Biochemist: The target is the bacterial response regulator ArlR.
Target sequence: MKKILLIEDERNLHKVLNDYLQGEEIEIISAFDGEEGIKKAKELKPDVVILDLVLPKIQGMDVLRELKKDEVTKHIPIIIFTNLHDFNAIQESVECGVNCYLLKSDYKIEDLLKRVKQVIK
Starting binder sequence: GKSKKEKEDEYYKQLEKIIEKLAKESEKQAEEKEKNGEEFLYIDFGGILKRIREQPIKDVIKFFLSMAKFLGNKEAYNLAKEIEKEAQ

Backbone model:
């Protein structure tokens, strides 16, 4: 069973992804803020993290830096899925070693899941 | 003699061509790294391309220099560097 950690404060995306993955051998682990996301990444060691950079409490860029710094989580593939299109955020994400940077305004859920499946093969 | 606006438009056109080349190379490197079992990067260059003209040209050039360096593309890097010098 592959595990996806979704770090996203909008609950609708969690529901939509669960509905799309119904019947597949893929489980969604939900985190609704950055602090929860970091904790669950370390405890549950998901196969991939989907991260929104715009989050309450701890900013998503800080979550990214923490996950890539920590020996437990640094090798977990990370897909950024966010409305943040700041070129500096994209540049820093690439330098941290994320696997994908996807803009919510340009990508449908099917496109996101295609990339997830490529990353967790 | 071209106006400042016409010169800036030409710089954006050159940068847009550079990003198209980087996008093709990025996909090619990602496919090769996937075949070899290596970590790979997929960037939505299409979304970036739509937003180039919304950003200050200095920020666009800085971003492209970083991407060309990351991908190891000296030609793209040198082209972006030339645009940086001309745009100052």
């Amino acid at each position: 069973m592959k595990k996806i950690l979704l770090i996203e404060d909008e609950r609708n995306l969690h529901k939509v992804l669960n509905d799309y993955l119904q019947g597949e051998e893929i489980e969604i682990i939900s985190a609704f803020d950055g602090e929860e996301g970091i904790k669950k990444a370390k405890e549950l060691k998901p196969d991939v993290v989907i991260l929104d950079l715009v989050l309450p409490k701890i900013q998503g860029m800080d979550v990214l830096r923490e996950l890539k710094k920590d020996e437990v989580t640094k090798h977990i593939p990370i897909i950024i899925f966010t409305n943040l299109h700041d070129f500096n955020a994209i540049q820093e994400s690439v330098e941290c070693g994320v696997n994908c940077y996807l803009l919510k305004s340009d990508y449908k859920i099917e496109d996101l899941l295609k990339r997830v499946k490529q990353v967790i093969k | 003699g071209k106006s400042k606006k016409e010169k800036e438009d030409e710089y954006y056109k050159q940068l847009e061509k550079i990003i198209e080349k980087l996008a093709k190379e990025s996909e090619k490197q990602a496919e090769e790294k996937e075949k070899n079992g290596e970590e790979f990067l997929y960037i939505d260059f299409g979304g970036i391309l739509k937003r180039i003209r919304e950003q200050p040209i200095k920020d666009v050039i800085k971003f492209f220099l970083s991407m060309a360096k990351f991908l190891g593309n000296k030609e793209a890097y040198n082209l972006a560097k030339e645009i940086e010098k001309e745009a100052q």
Structures and outcomes alike are computed here, not measured, so real binding could differ from everything we say. The first step is F45→W, at the start of the binder's helix 2. What does a larger aromatic do there?

Structural biologist: Predicted affinity is higher, so W45 joins the template. The contacts don't explain the gain: neither F45 nor W45 has a steady contact with the target. Any benefit may be indirect, through the binder's own packing, but the model doesn't show that.

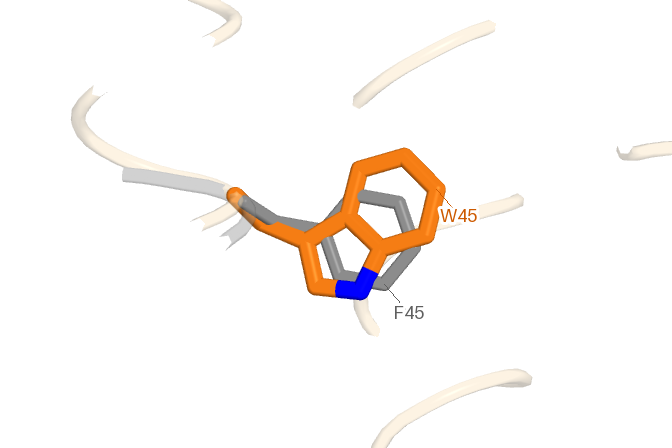
F45→W in the binder, with the old side chain in gray and the new one in orange; no target residue is close enough to be drawn. In every panel, a dashed line is a polar contact in that particular model; a bond that most other predictions lack is treated as absent in the text.

Biochemist: The second step makes two substitutions in helix 2, G47→A/K50→E. One adds a methyl group, the other reverses a charge. How does the pair fare?

Structural biologist: Predicted affinity is lower, and the template stays as it was. In the template, K50 forms a salt bridge with the target's D106, while G47 only grazes L103 and D106. The model finds no trustworthy placement for the double variant, so its new contacts can't be read. A likely problem is E50, which would put a negative charge near the negative D106. Still, the two changes were not separated.

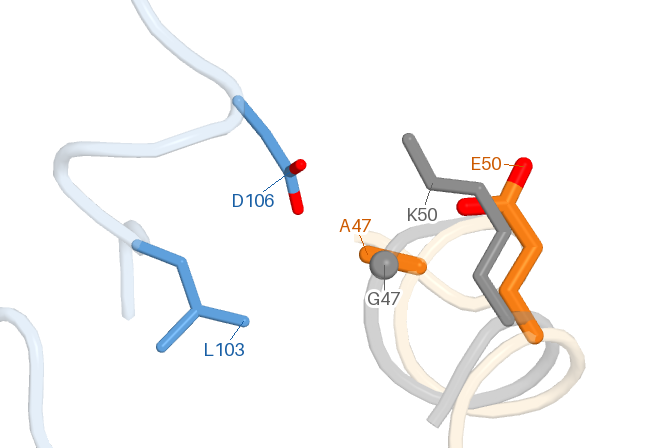
G47→A/K50→E, with the target's L103 and D106.

Biochemist: Next is Y42→W, in the loop between helices 1 and 2. It trades a phenol for a bigger indole.

Structural biologist: Predicted affinity is about the same, so Y42 stays. Both residues keep the backbone-to-backbone hydrogen bonds with N99 and Y101 on the target, and both pack against R115. W42 also reaches C100 and hydrogen-bonds to Q118, while the binder's E34 comes to rest on Q118. Those extra contacts bring no clear predicted gain. The position seems to accept either of these aromatics, each of which has a polar NH or OH.

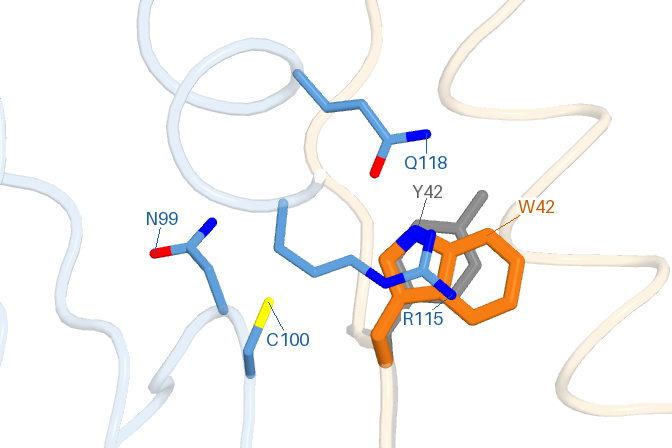
Y42→W, with the target's N99, C100, R115 and Q118.

Biochemist: The following step is E34→N/D44→K. E34 is near the end of helix 1 and D44 is in the loop, so one negative charge is removed and another is reversed. What happens?

Structural biologist: Predicted affinity is lower, and both substitutions are dropped. E34 makes only slight contact with Q118 in this template. D44 pairs backbone to backbone with Y101 and its side chain lies against Y107, though its negative charge is also close to D106. On charge alone, lysine might have looked suitable beside D106. The double variant has no reliable predicted pose, so the contacts don't explain the loss or say which change causes it.

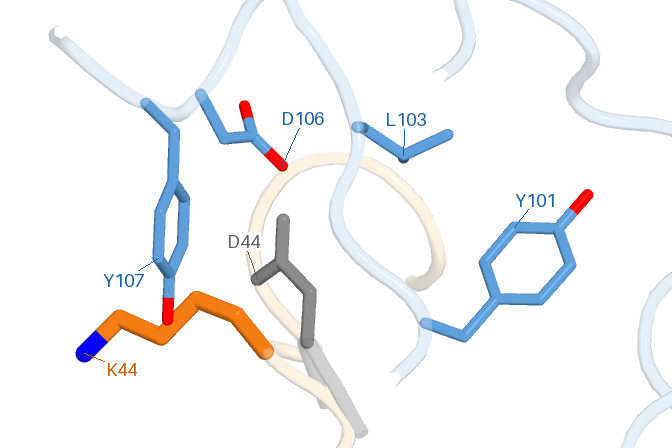
D44→K, with the target's Y101, L103, D106 and Y107.

Biochemist: Now F40→N/V60→F. F40 is in the loop and V60 is in helix 3. One site loses an aromatic and the other gains one.

Structural biologist: Predicted affinity is much lower, so the template keeps F40 and V60. F40 lightly touches V98, N99, Q118 and V119, and V60 packs against the target's F87. N40 gives up a large nonpolar surface, and F60 may be too bulky for a place that valine fills. The model doesn't settle on a pose, so these remain possibilities, and the blame can't be divided.

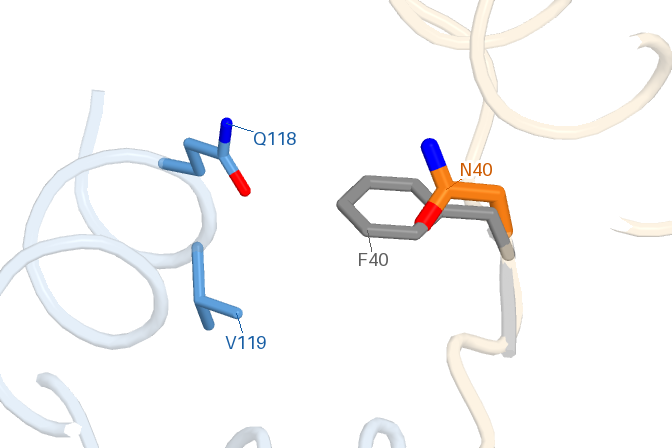
F40→N, with the target's Q118 and V119.

Biochemist: The next pair is L41→R/I48→A, with L41 in the loop and I48 in helix 2. A charge replaces one nonpolar side chain, and a small methyl replaces another.

Structural biologist: Predicted affinity is lower, and neither change is kept. L41 nestles against V94, V98 and N99, while I48 sits against F87 and I90. Both are greasy contacts with a largely nonpolar surface. A charged arginine and a short alanine should each suit such a surface less well, but the model gives no dependable pose and the two effects can't be told apart.

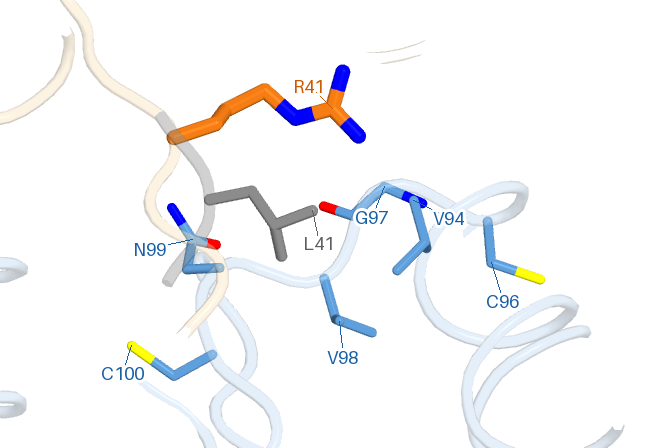
L41→R, with the target's V94, C96, G97, V98, N99 and C100.

Biochemist: Then F63→Y/F70→Y, both in helix 3. Each substitution adds just a hydroxyl to an aromatic ring.

Structural biologist: Predicted affinity is much lower, so both phenylalanines remain. F63 packs on F87 and I90, and F70 packs on V94. The added hydroxyls may be poorly placed against these nonpolar neighbors. With no confident structure for the variant, that is only an inference, and it can't be assigned to either site.

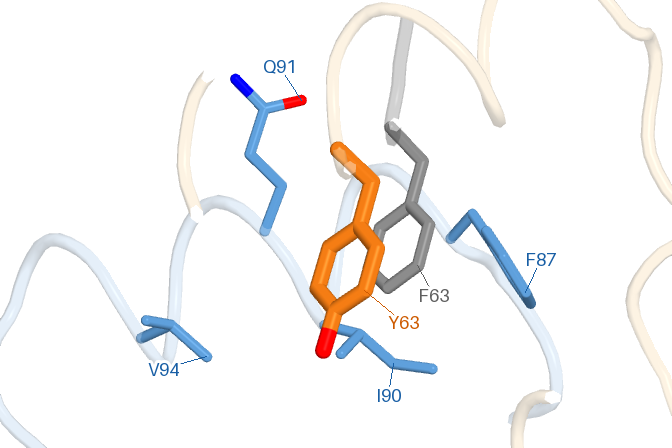
F63→Y, with the target's F87, I90, Q91 and V94.

Biochemist: Y42 comes up again, this time as Y42→S/V60→M. The loop position loses its ring, and helix 3 gets a longer, flexible side chain.

Structural biologist: Predicted affinity is much lower, and the template is unchanged. Y42's ring packs on R115, and V60 packs on F87. Serine is far too small to replace the tyrosine ring, which is a plausible reason for the loss. M60 may contribute as well, and the lack of a credible pose leaves the shares unknown.

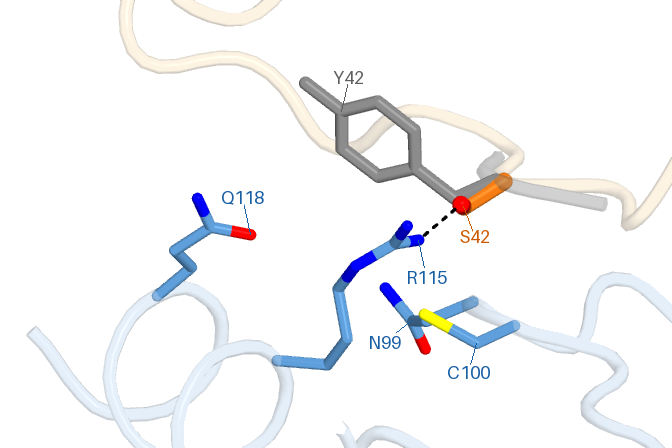
Y42→S, with the target's N99, C100, R115 and Q118.

Biochemist: The next step is I43→M/F63→L. The first is in the loop, the second in helix 3, and both new side chains are flexible and nonpolar.

Structural biologist: Predicted affinity is higher, and the template now carries M43 and L63 along with W45. I43 only brushed V94 and Y101, whereas M43 packs on both. L63 keeps F87 and I90 and adds Q91. Elsewhere, Q55 now hydrogen-bonds to the backbone of F87 and D59 to N88, while I48 loses its contact with I90. Flexible nonpolar side chains seem to suit this surface, though the pair doesn't show which one matters more.

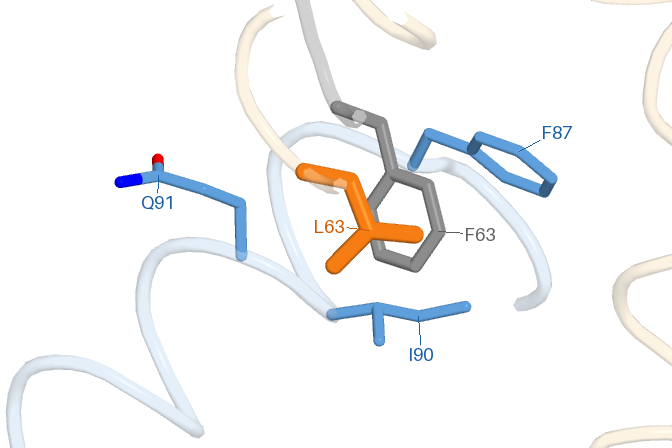
F63→L, with the target's F87, I90 and Q91.

Biochemist: From that template comes Y42→F/Q55→M. Y42 loses only its hydroxyl, and Q55, in the loop after helix 2, loses its amide.

Structural biologist: Predicted affinity is much lower, so Y42 and Q55 stay. Q55's side chain hydrogen-bonds to the backbone of F87, which methionine cannot do in the same way. Y42 packs on C100 and R115, and F42 would keep the ring but not the hydroxyl. Lost polar groups are a reasonable suspicion, but there is no firm pose to check, and the two sites changed together.

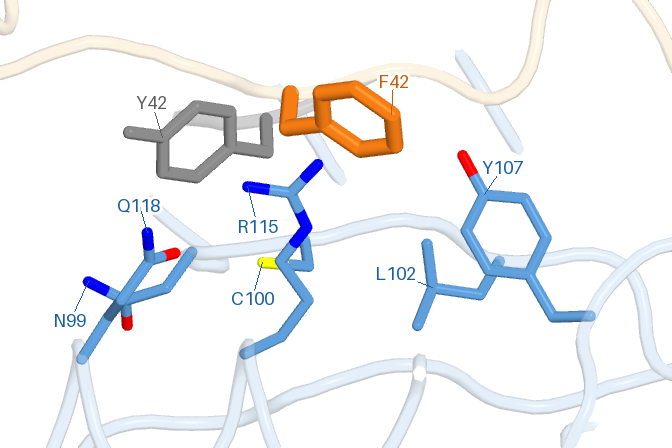
Y42→F, with the target's N99, C100, L102, Y107, R115 and Q118.

Biochemist: Next is R51→H alone, in helix 2. A long, positively charged side chain becomes a shorter ring.

Structural biologist: Predicted affinity is higher, and H51 enters the template. That is surprising from the contacts, because R51 had a salt bridge with D106 and a hydrogen bond to S105, and both disappear. H51 instead packs on the target's H85 and hydrogen-bonds to it. E54 also gains a hydrogen bond to H85, and I48 regains I90, while F40 loses its backbone hydrogen bond to N99. The new contacts may compensate, but they don't clearly account for the gain.

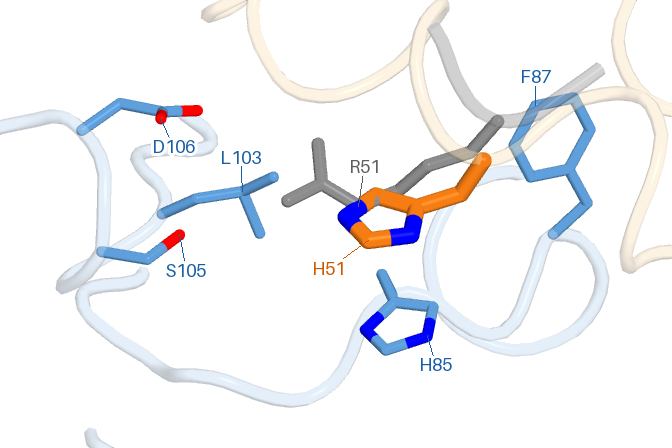
R51→H, with the target's H85, F87, L103, S105 and D106.

Biochemist: Position 63 returns with L63→A, which trims the helix 3 side chain to a methyl group.

Structural biologist: Predicted affinity is much lower, so L63 stays. This is a single substitution with a readable pose. A63 still touches F87 and Q91 but no longer reaches I90. Alanine is probably too small to fill the space. Even a new salt bridge between the binder's E27 and the target's R115 doesn't make up for the change.

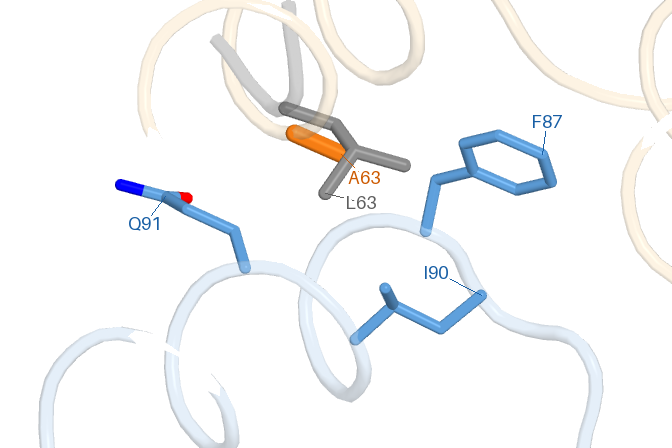
L63→A, with the target's F87, I90 and Q91.

Biochemist: Next comes S66→V/F70→K, also in helix 3. One site turns from polar to nonpolar, the other from aromatic to charged.

Structural biologist: Predicted affinity is higher, and both substitutions join the template. S66 gives up hydrogen bonds to Q91 and E95, but V66 packs on those residues and on V94. F70 had no steady contact in this template, while K70 lies along V94. E34 also exchanges a hydrogen bond to Q118 for a salt bridge with K121. Valine's nonpolar surface probably suits V94, though the separate contributions are unknown.

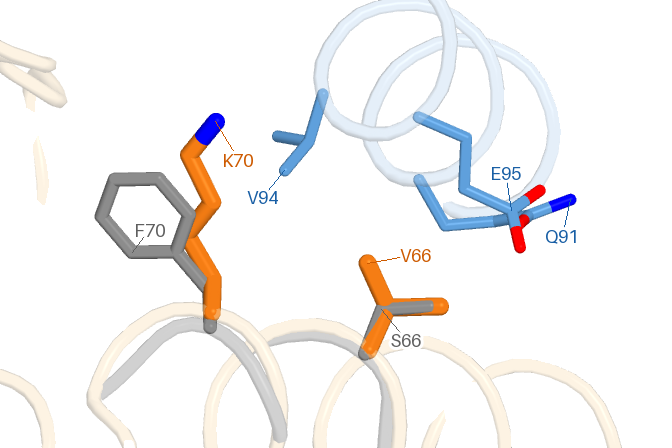
S66→V/F70→K, with the target's Q91, V94 and E95.

Biochemist: What about I52→V in helix 2, which shortens a nonpolar side chain by one carbon?

Structural biologist: Predicted affinity barely moves, and the template keeps I52. Both side chains pack on F87, so the small loss of bulk appears tolerable. K70 loses its contact with V94 in this variant, which suggests that contact isn't decisive.

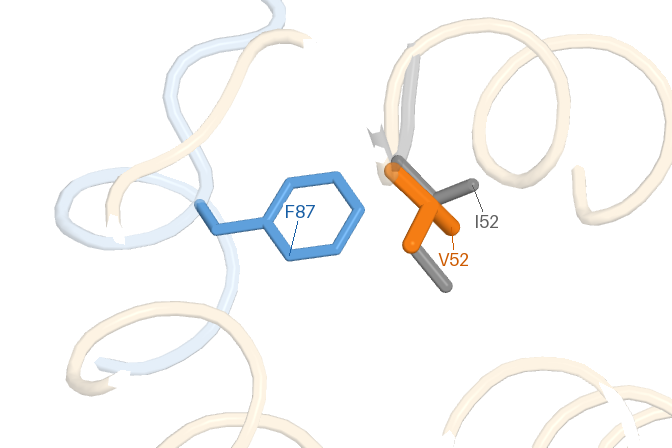
I52→V, with the target's F87.

Biochemist: Then N36→R, near the end of helix 1, adds a positive charge.

Structural biologist: Predicted affinity is about the same, so N36 remains. Neither side chain has a steady contact with the target, which fits the lack of effect.

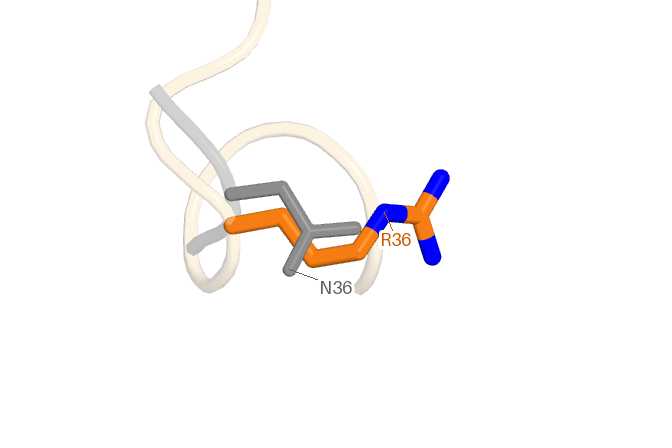
N36→R in the binder, with no target residue close enough to be drawn.

Biochemist: And N36→R/D59→S, which combines that substitution with a smaller, uncharged residue in helix 3?

Structural biologist: Predicted affinity is again essentially level with the template's, and neither change is adopted. R36 still has no steady contact. S59 keeps the hydrogen bond to N88 that D59 makes, so a negative charge doesn't seem necessary there.

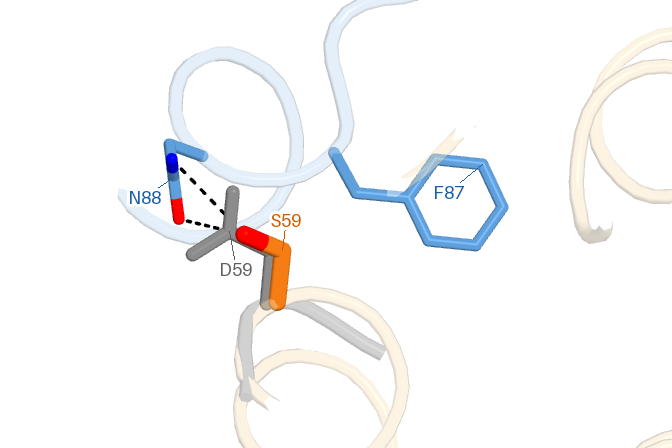
D59→S, with the target's F87 and N88.

Biochemist: Which design finishes as the overall best?

Structural biologist: The template from the S66→V/F70→K step, which also carries F45→W, I43→M, F63→L and R51→H. Its predicted affinity is much higher than the starting design's.
Best design sequence: GKSKKEKEDEYYKQLEKIIEKLAKESEKQAEEKEKNGEEFLYMDWGGILKHIREQPIKDVIKLFLVMAKKLGNKEAYNLAKEIEKEAQ

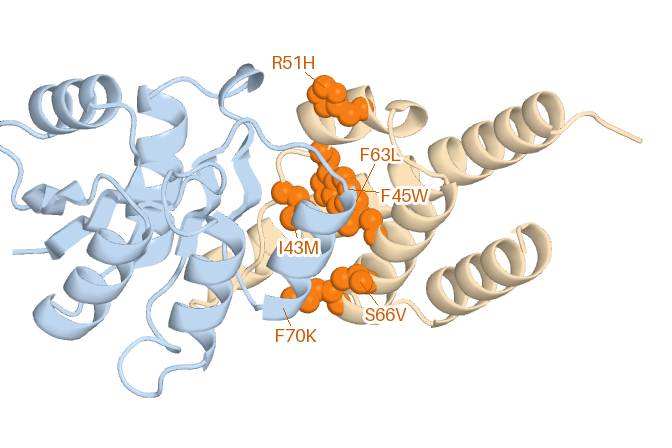
The whole final complex, with the target in pale blue, the binder in pale orange and the side chains that differ from the start as orange spheres.

Biochemist: So what does this target want from a binder?

Structural biologist: The predictions favor nonpolar side chains of fitting size along the target helix that runs from F87 to V94. Position 63 is the clearest case: leucine serves well, and alanine alone is costly. L41, I48, V60 and V66 also cover this region, and I52 can be valine. Avoid charge at 41 or a cut to alanine at 48, with the caution that those were tested together.

In the loop, keep a large aromatic with a polar group at 42, where tyrosine and tryptophan perform alike. Serine and phenylalanine appear only in poor pairs. M43 adds nonpolar contact, and F40 is worth keeping.

Around the edges, match charge and polarity: K50 faces D106, E34 faces K121, and Q55 holds the backbone of F87. H51 is favored beside H85, even at the cost of a salt bridge. D44 is best left alone, although its charge sits near D106. Finally, W45 is a reminder that a predicted gain can come without any visible contact.